# Editing a nanobody against a Bacillaceae thioredoxin

A tryptophan, set in a loop between an aspartate and a cysteine, is the landmark of this site on a thioredoxin from Bacillaceae. Neighboring loops and helices complete the surface. The binder is a nanobody, a single antibody domain with three binding loops, CDR1 to CDR3.

Target sequence: MSLNSWFDKGMTFGEYVDSMSVNKEQLQYIYNEVSIPEDTAQKLSSLKEKNWKVVALTADWCGDALLNVPVIQKMAEIANIDTRFLIRDENLELMDQYLTNGKSRSIPIFIFMDTEGKEVKVWGPRSEQVEGLVSEMKKDFPAKDDPNFQEKQTAVLKTIRETFVENKALWSSVIESVEQKFLS

Starting nanobody: QVQLQESGGGLVQAGDSLRLSCTTSGSISSIEFMGWFRQAPGEEREFGASIFWDGSTNYADSVKGRFTISRDNAKNTVYLQMNSLKAEDTAVYYCAALLWDSDDPLSGTRYWGQGTQVTVSS

A model of the two together, with the target as the first chain:
Amino acid sequence: MSLNSWFDKGMTFGEYVDSMSVNKEQLQYIYNEVSIPEDTAQKLSSLKEKNWKVVALTADWCGDALLNVPVIQKMAEIANIDTRFLIRDENLELMDQYLTNGKSRSIPIFIFMDTEGKEVKVWGPRSEQVEGLVSEMKKDFPAKDDPNFQEKQTAVLKTIRETFVENKALWSSVIESVEQKFLS
Amino acid sequence: QVQLQESGGGLVQAGDSLRLSCTTSGSISSIEFMGWFRQAPGEEREFGASIFWDGSTNYADSVKGRFTISRDNAKNTVYLQMNSLKAEDTAVYYCAALLWDSDDPLSGTRYWGQGTQVTVSS
Repeated sequence: MSLNSWFDKGMTFGEYVDSMSVNKEQLQYIYNEVSIPEDTAQKLSSLKEKNWKVVALTADWCGDALLNVPVIQKMAEIANIDTRFLIRDENLELMDQYLTNGKSRSIPIFIFMDTEGKEVKVWGPRSEQVEGLVSEMKKDFPAKDDPNFQEKQTAVLKTIRETFVENKALWSSVIESVEQKFLS
Repeated sequence: QVQLQESGGGLVQAGDSLRLSCTTSGSISSIEFMGWFRQAPGEEREFGASIFWDGSTNYADSVKGRFTISRDNAKNTVYLQMNSLKAEDTAVYYCAALLWDSDDPLSGTRYWGQGTQVTVSS
């Protein structure tokens, strides 16, 4: 299946948000509140003539998707890039072509293509700054034999999501990472 | 493997109540949430209700105030109490669960039941 066919299968951003059963309000909050710096917006506008489009592999339960989808959607709107969204576990044929480190089905993954469906850029799942923070927060996961494992795991995952919603420096790190990918 | 088994569907009249059950079995890891989705003929599957491990609940606007999700941890069972049923509630109702993967706690897997038919006649 070509990248154009995968794109055509995907949901629009509005359809994706409507389909969400978790993290919906927080994703909408990030989308509404993120501000793209004027210098970045000007650089993104220079991409309009390329008529890129993007298909993203995502899931509503994913904390990284909660952060990155709304930020990148806002950037794509400025760059006149059409966006479509695919649920990872319903689209494993595509997911397995975009494994992180050749092993992990990490999401979100954004696959940018030209009008002919040729891959031009791939971004995801995280900026370097977010990767560093997630690595530190993973140290707080309980040991597997902890009698309160599920309660403690749930608390760590909740803290990660809250940090992504509240720490706007992380939003800026995503903007900068995506800008670098587009202009490199 | 995780298996979800729905029960309690059937034919009822508008205004009636019905209670659906969903029992989990198999190699159960950390459950983040369980919920109910529904699919009417010719339509896409839509969210109905969910209950999270911490006890919080979410409902679609179309069912708020009429449907109640609840959980019995001792039986590994989630329930959907459906009151004041309407013809528009006619659908196949699917139980779903999100479990965190044991080898990557930031990754989850969503499991689905086979569905139970609910038909509301006027």

All structures and binding outcomes here are computational estimates, and none has been measured. Each candidate is made from, and compared with, the best design so far, called the reference. Edited residues belong to the binder and their contact partners to the target. Numbering runs sequentially along each chain and follows no antibody scheme.

1. Leu98Ser + Ser107Gln alters CDR3, where Leu98 rests against target Trp61 and Ser107 hydrogen-bonds to target Arg88. The calculation strongly disfavors the pair. No reliable complex emerges, so the cause is uncertain, although serine would offer the tryptophan little nonpolar surface.

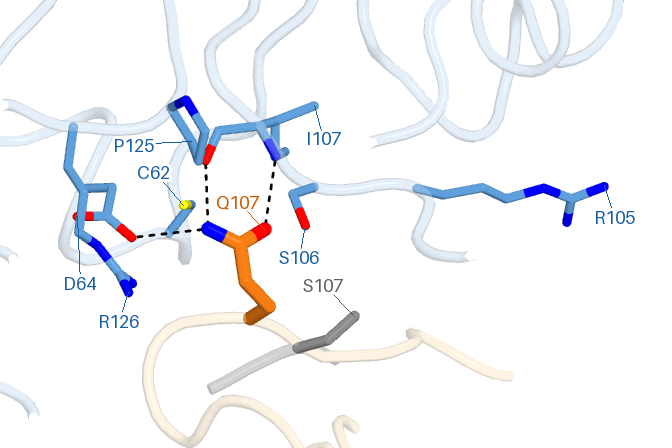
Ser107Gln near target Asp64, Ser106 and Ile107, with the old side chain gray, the new one orange and target residues blue. Each close-up shows one of several predicted models, with close polar atoms joined by dashes; only those that persist from model to model count as bonds in the text.

2. In CDR1, Ser30Gly + Ile31Asp replaces a serine that touches target Gln150 and hydrogen-bonds to Gln153, and an isoleucine whose backbone bonds to Gln150. This candidate is heavily disfavored. Its placement is unreliable; a looser loop or the added charge could be responsible.

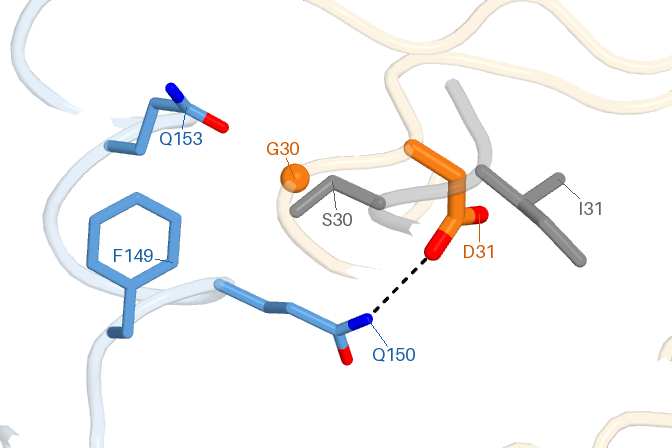
Ser30Gly + Ile31Asp beside target Phe149, Gln150 and Gln153.

3. Phe52Leu + Arg110Lys changes a CDR2 ring lying against target Val22 and a CDR3 arginine that hydrogen-bonds to Ser21 and forms a salt bridge with Asp60. The calculation is essentially indifferent, and the reference stays. Leucine still meets Val22, while lysine only grazes the arginine's partners. A new hydrogen bond from binder Ser50 to the target Ser21 backbone may compensate.

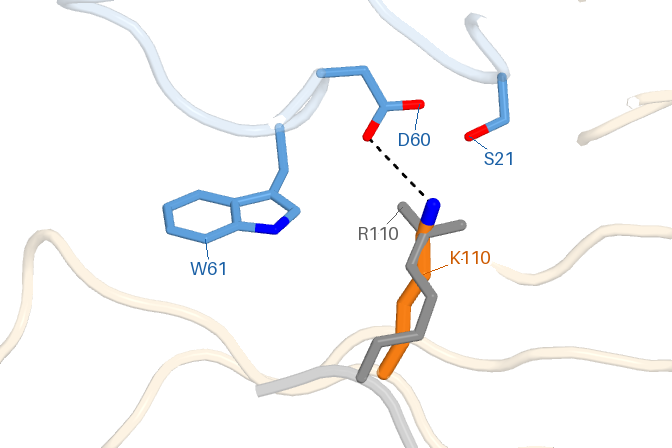
Arg110Lys with target Ser21, Asp60 and Trp61.

4. Pro105Ile + Gly108Val edits a CDR3 proline that contacts target Phe141 and a glycine whose backbone hydrogen-bonds to Arg88. The result is strongly disfavored. Two branched side chains may reshape the loop, but there is no dependable model to show it.

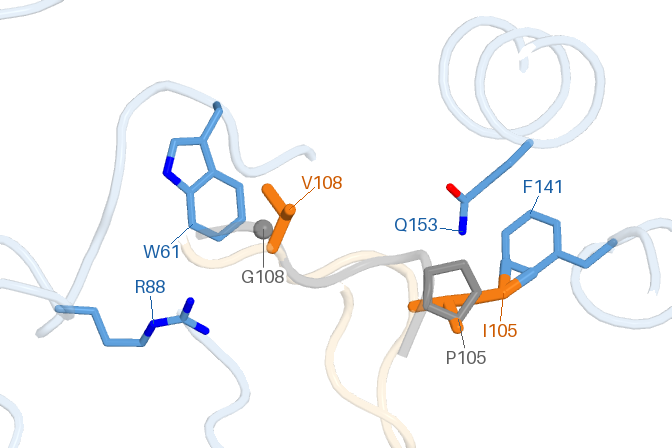
Pro105Ile + Gly108Val among target Trp61, Arg88 and Phe141.

5. Leu98Ile + Pro105Lys changes residues that touch target Trp61 and Phe141, respectively. The calculation disfavors this by a wide margin. It finds no convincing arrangement, possibly because a charged lysine is a poor partner for the nonpolar surface around Phe141.

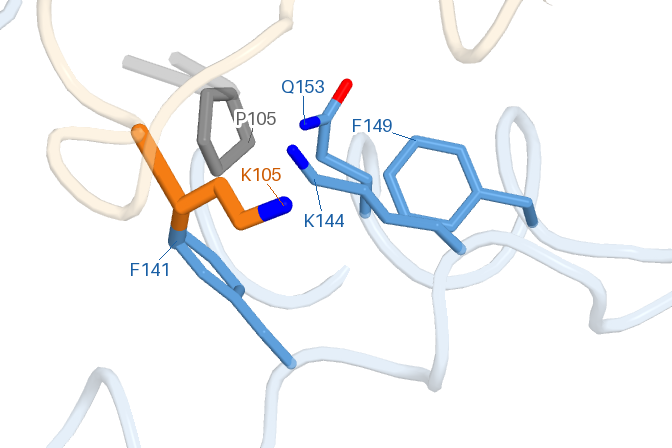
Pro105Lys near target Phe141, Lys144 and Phe149.

6. Glu32Trp + Phe52Met + Trp100Leu + Pro105His spans all three loops. Glu32 forms a salt bridge with target Arg161, Phe52 meets Val22, Trp100 lies against Trp61, Gln153 and Leu157, and Pro105 meets Phe141. The combination is sharply disfavored. Without a trustworthy complex, no single edit can be blamed.

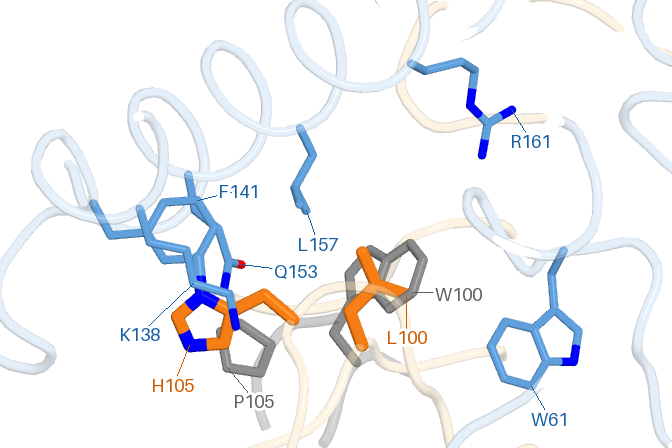
Trp100Leu + Pro105His with target Trp61, Phe141 and Leu157.

7. Ser30Thr + Pro105Ser adds a methyl group beside target Gln150 and Gln153 and removes the proline ring from Phe141. The calculation strongly disfavors it. The binder cannot be placed reliably; lost nonpolar contact at position 105 is one plausible cause.

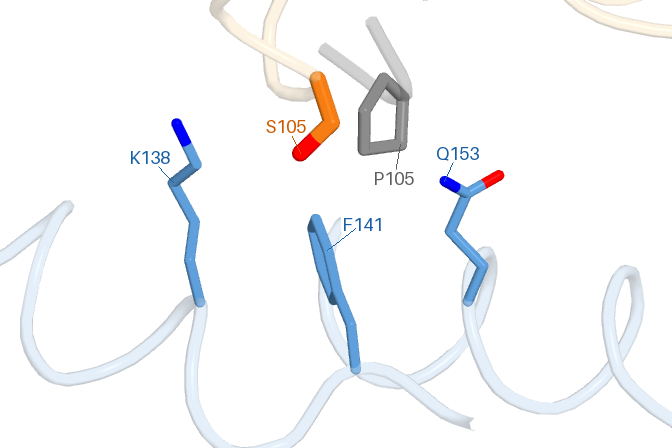
Pro105Ser near target Lys138, Phe141 and Gln153.

8. Pro105Ile + Ser107Gln replaces the proline at target Phe141 and the serine bonded to Arg88. This pairing is disfavored. Isoleucine reaches target Lys138, Phe141 and Leu157, while glutamine touches target Ser106 and hydrogen-bonds to the backbone of target Ile107. However, binder Leu106 leaves Phe141 and binder Arg110 loses its bond to Ser21, losses that may outweigh the gains.

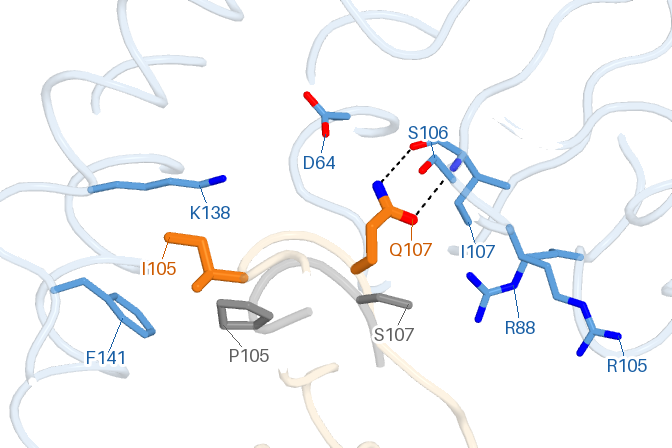
Pro105Ile + Ser107Gln with target Arg88, Ser106, Ile107, Lys138 and Phe141.

9. Leu106Met + Ser107Ala changes a leucine resting on target Lys138 and Phe141, and removes the hydroxyl bonded to Arg88. The calculation disfavors the candidate. Methionine adds contacts with target Val134, Leu157 and Ile160, but alanine merely brushes Trp61, and binder Glu32 loses its salt bridge. The extra packing apparently fails to repay the polar losses.

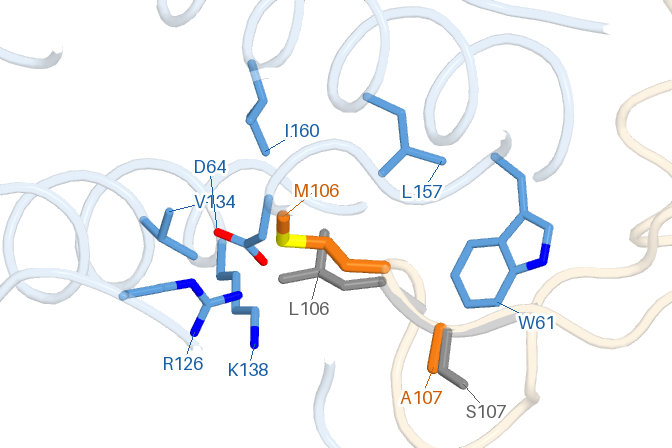
Leu106Met + Ser107Ala among target Trp61, Val134, Lys138, Leu157 and Ile160.

10. Phe52Arg + Ser107Gln replaces the ring at target Val22 and the serine at Arg88. The calculation favors this candidate, which becomes the reference. The binder shifts, giving up its framework contacts with target Ser21, while arginine keeps touching Val22. Glutamine meets target Ser106 and hydrogen-bonds to target Asp64 and the Ile107 backbone. Its longer reach probably suits these loops, but candidates 1 and 8 carry the same edit, so any benefit depends on context.

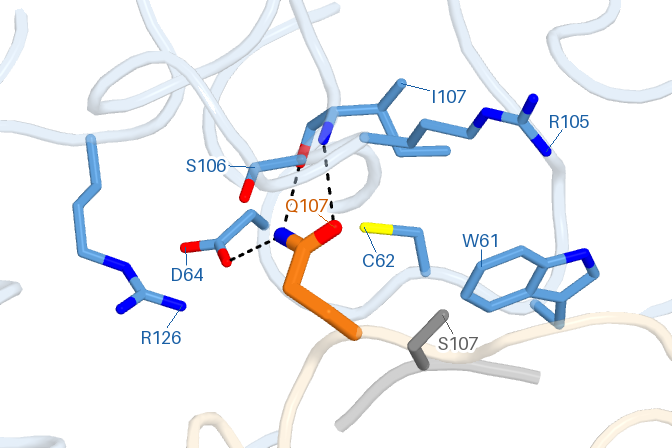
Ser107Gln beside target Asp64, Ser106 and Ile107.

11. Trp53Arg + Pro105Ile changes a CDR2 tryptophan now lying on target Thr154 and the proline now touching Val134 and Phe141. The pair is strongly disfavored. Isoleucine contacts target Lys138, Phe141 and Ile160, and arginine meets Gln150 and bonds to Gln153. Binder Ser30 loses its own bonds to Gln153, which suggests that the arginine competes with CDR1 for a partner.

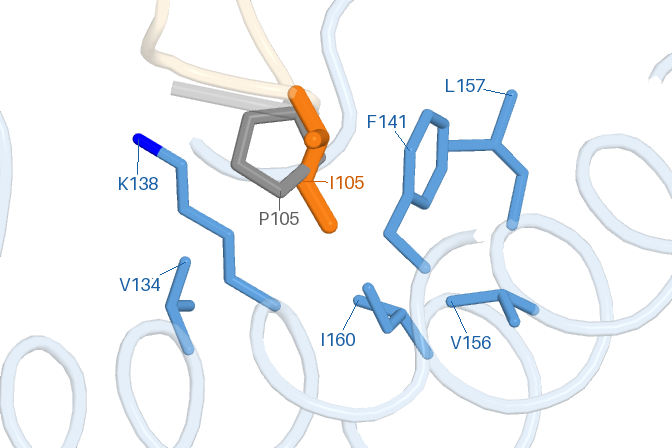
Pro105Ile among target Val134, Lys138, Phe141 and Ile160.

12. Ser30Asn + Phe33Ile edits CDR1, where the serine touches target Gln150 and bonds to Gln153, and the phenylalanine only skims Trp61. Favored by the calculation, both edits enter the reference. Asparagine lies against target Phe149 and isoleucine against Val22. Binder Phe47 and Ser50 engage target Ser21, and binder Asp104 escapes the like charge of target Asp64, though it loses a salt bridge to Arg126. Better overall seating may explain the gain.

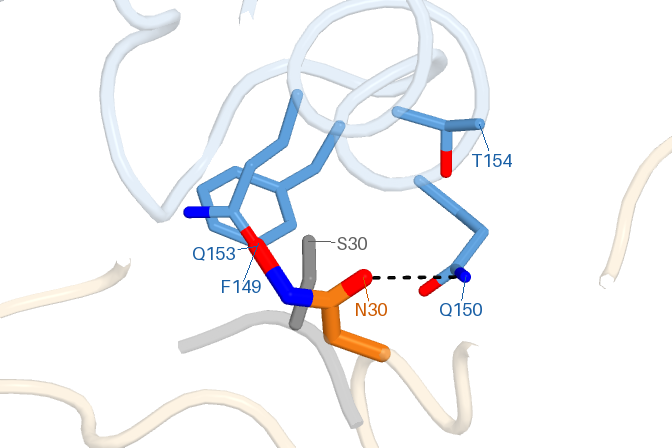
Ser30Asn with target Phe149, Gln150, Gln153 and Thr154.

13. Ser50Val + Pro105Thr replaces a serine bonded to the target Ser21 backbone and the proline at Phe141. The outcome is about level, so neither edit is kept. Valine cannot make that hydrogen bond but still touches Ser21, and threonine still touches Phe141. Preserved packing may be enough here.

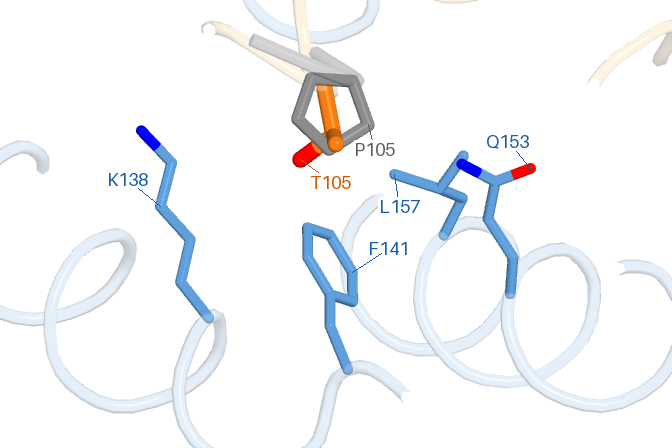
Pro105Thr near target Lys138, Phe141 and Leu157.

14. Asn58Ser + Arg110Tyr changes a CDR2 residue at the fringe of target Ser21, Val22 and Glu25, and the arginine paired with Asp60. The calculation disfavors the exchange. Serine hydrogen-bonds to Ser21 and tyrosine leans on target Asp89, but a neutral ring cannot replace the salt bridge, which is a likely cost.

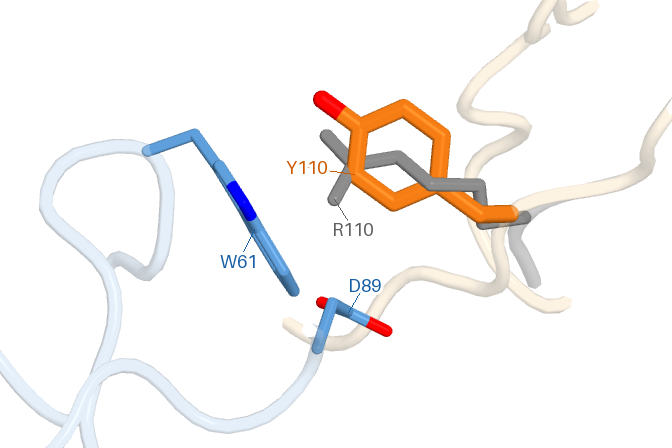
Arg110Tyr near target Trp61 and Asp89, with the old binder laid onto the new pose.

15. Ile33Leu + Gly108Phe alters the contact with target Val22 and enlarges the glycine whose backbone bonds to Arg88. This candidate is disfavored. Both interactions survive, and the new ring covers target Trp61 and Leu157. Binder Trp100 loses those same partners, so the phenylalanine seems to displace an existing contact.

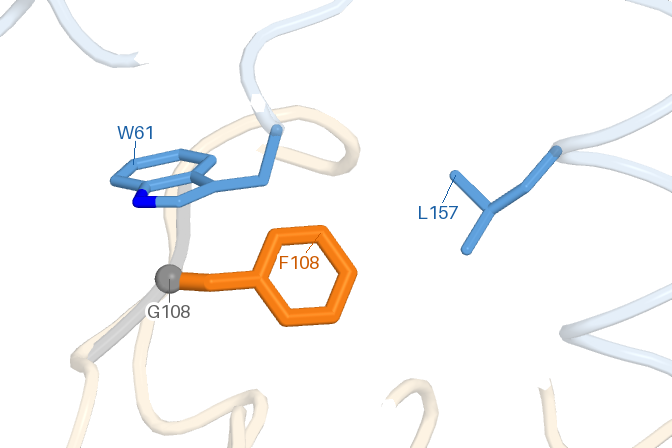
Gly108Phe with target Trp61 and Leu157.

16. Ser29Leu + Leu98Val + Ser102Asp + Pro105Ile replaces serines that scarcely reach target Gln150 and Lys144, along with the leucine at Trp61 and the proline at Phe141. The calculation favors the set, and it becomes the reference. Leu29 meets target Lys144, Phe149 and Gln150, Val98 retains Trp61, Asp102 forms a salt bridge with Lys144, and Ile105 fits against Lys138, Phe141 and Ile160. Putting nearly idle positions to work probably helps, although no edit can be credited alone.

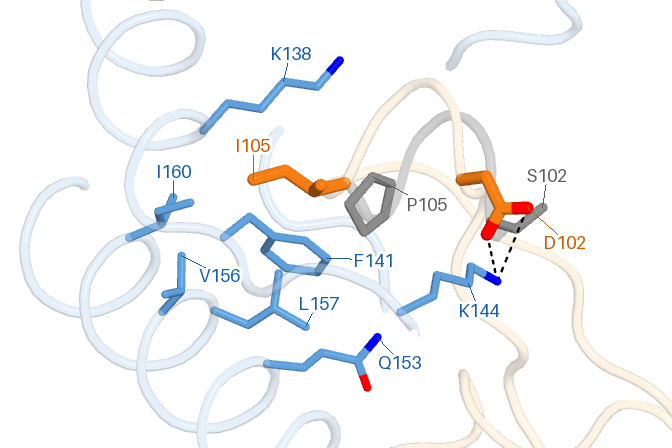
Ser102Asp + Pro105Ile among target Lys138, Phe141, Lys144 and Ile160.

17. Ile31Ala + Arg52Ser shortens an isoleucine in slight contact with target Gln150 and an arginine that bonds to Asn23 and lies against the like-charged Arg161. The pair is disfavored, and the reference stands. Neither small residue keeps a steady contact, and binder Leu29 leaves target Lys144 and Phe149. These losses seem to outweigh a restored salt bridge between binder Glu32 and target Arg161.

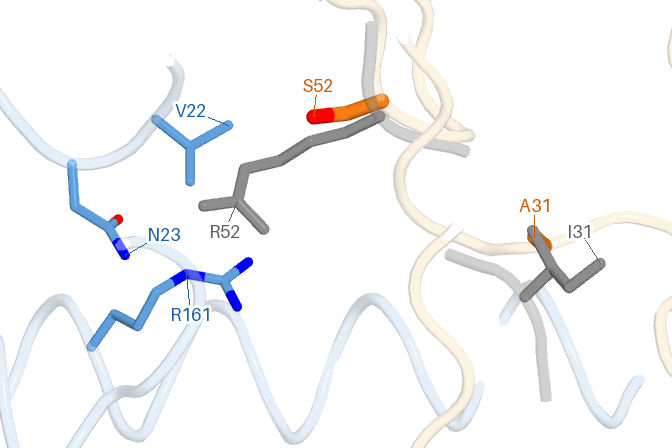
Ile31Ala + Arg52Ser with target Val22, Asn23 and Arg161.

Candidate 16 is the best design overall, and the calculation strongly favors it over the start. It carries Ser29Leu + Ser30Asn + Phe33Ile + Phe52Arg + Leu98Val + Ser102Asp + Pro105Ile + Ser107Gln, and its interface is predicted with confidence.

Final nanobody: QVQLQESGGGLVQAGDSLRLSCTTSGSILNIEIMGWFRQAPGEEREFGASIRWDGSTNYADSVKGRFTISRDNAKNTVYLQMNSLKAEDTAVYYCAAVLWDDDDILQGTRYWGQGTQVTVSS

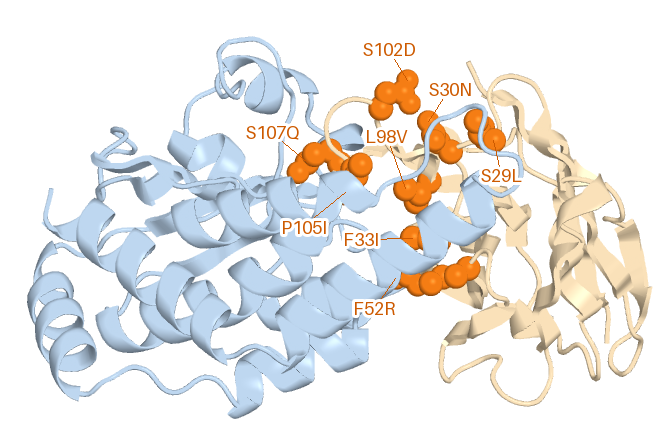
The final complex, with the target pale blue, the binder pale orange and side chains that differ from the start as orange spheres.

Against this target, the predictions favor a CDR3 that covers two nonpolar patches. Binder Val98 and Trp100 lie on target Trp61, while binder Ile105 and Leu106 occupy the surface formed by target Val134, Phe141, Ile160 and Phe164. Complementary charges surround this core: binder Asp102, Asp104 and Arg110 pair with target Lys144, Arg126 and Asp60, respectively. Binder Gln107 bonds to the target backbone, and Gly108 appears to leave room for Trp100.

Outside CDR3, the favored design places aliphatic side chains at 29 and 33, against target Phe149 and Val22, and hydrogen-bonding ones at 30 and 52, toward target Gln153 and Asn23. The predictions weigh against combinations that put serine at 98, lysine, histidine or serine at 105, bulk at 108 or tyrosine at 110, and against new contacts that displace a neighbor's. Because every edit is tested alongside others, these preferences are conditional: Pro105Ile and Ser107Gln each appear in both favored and strongly disfavored candidates.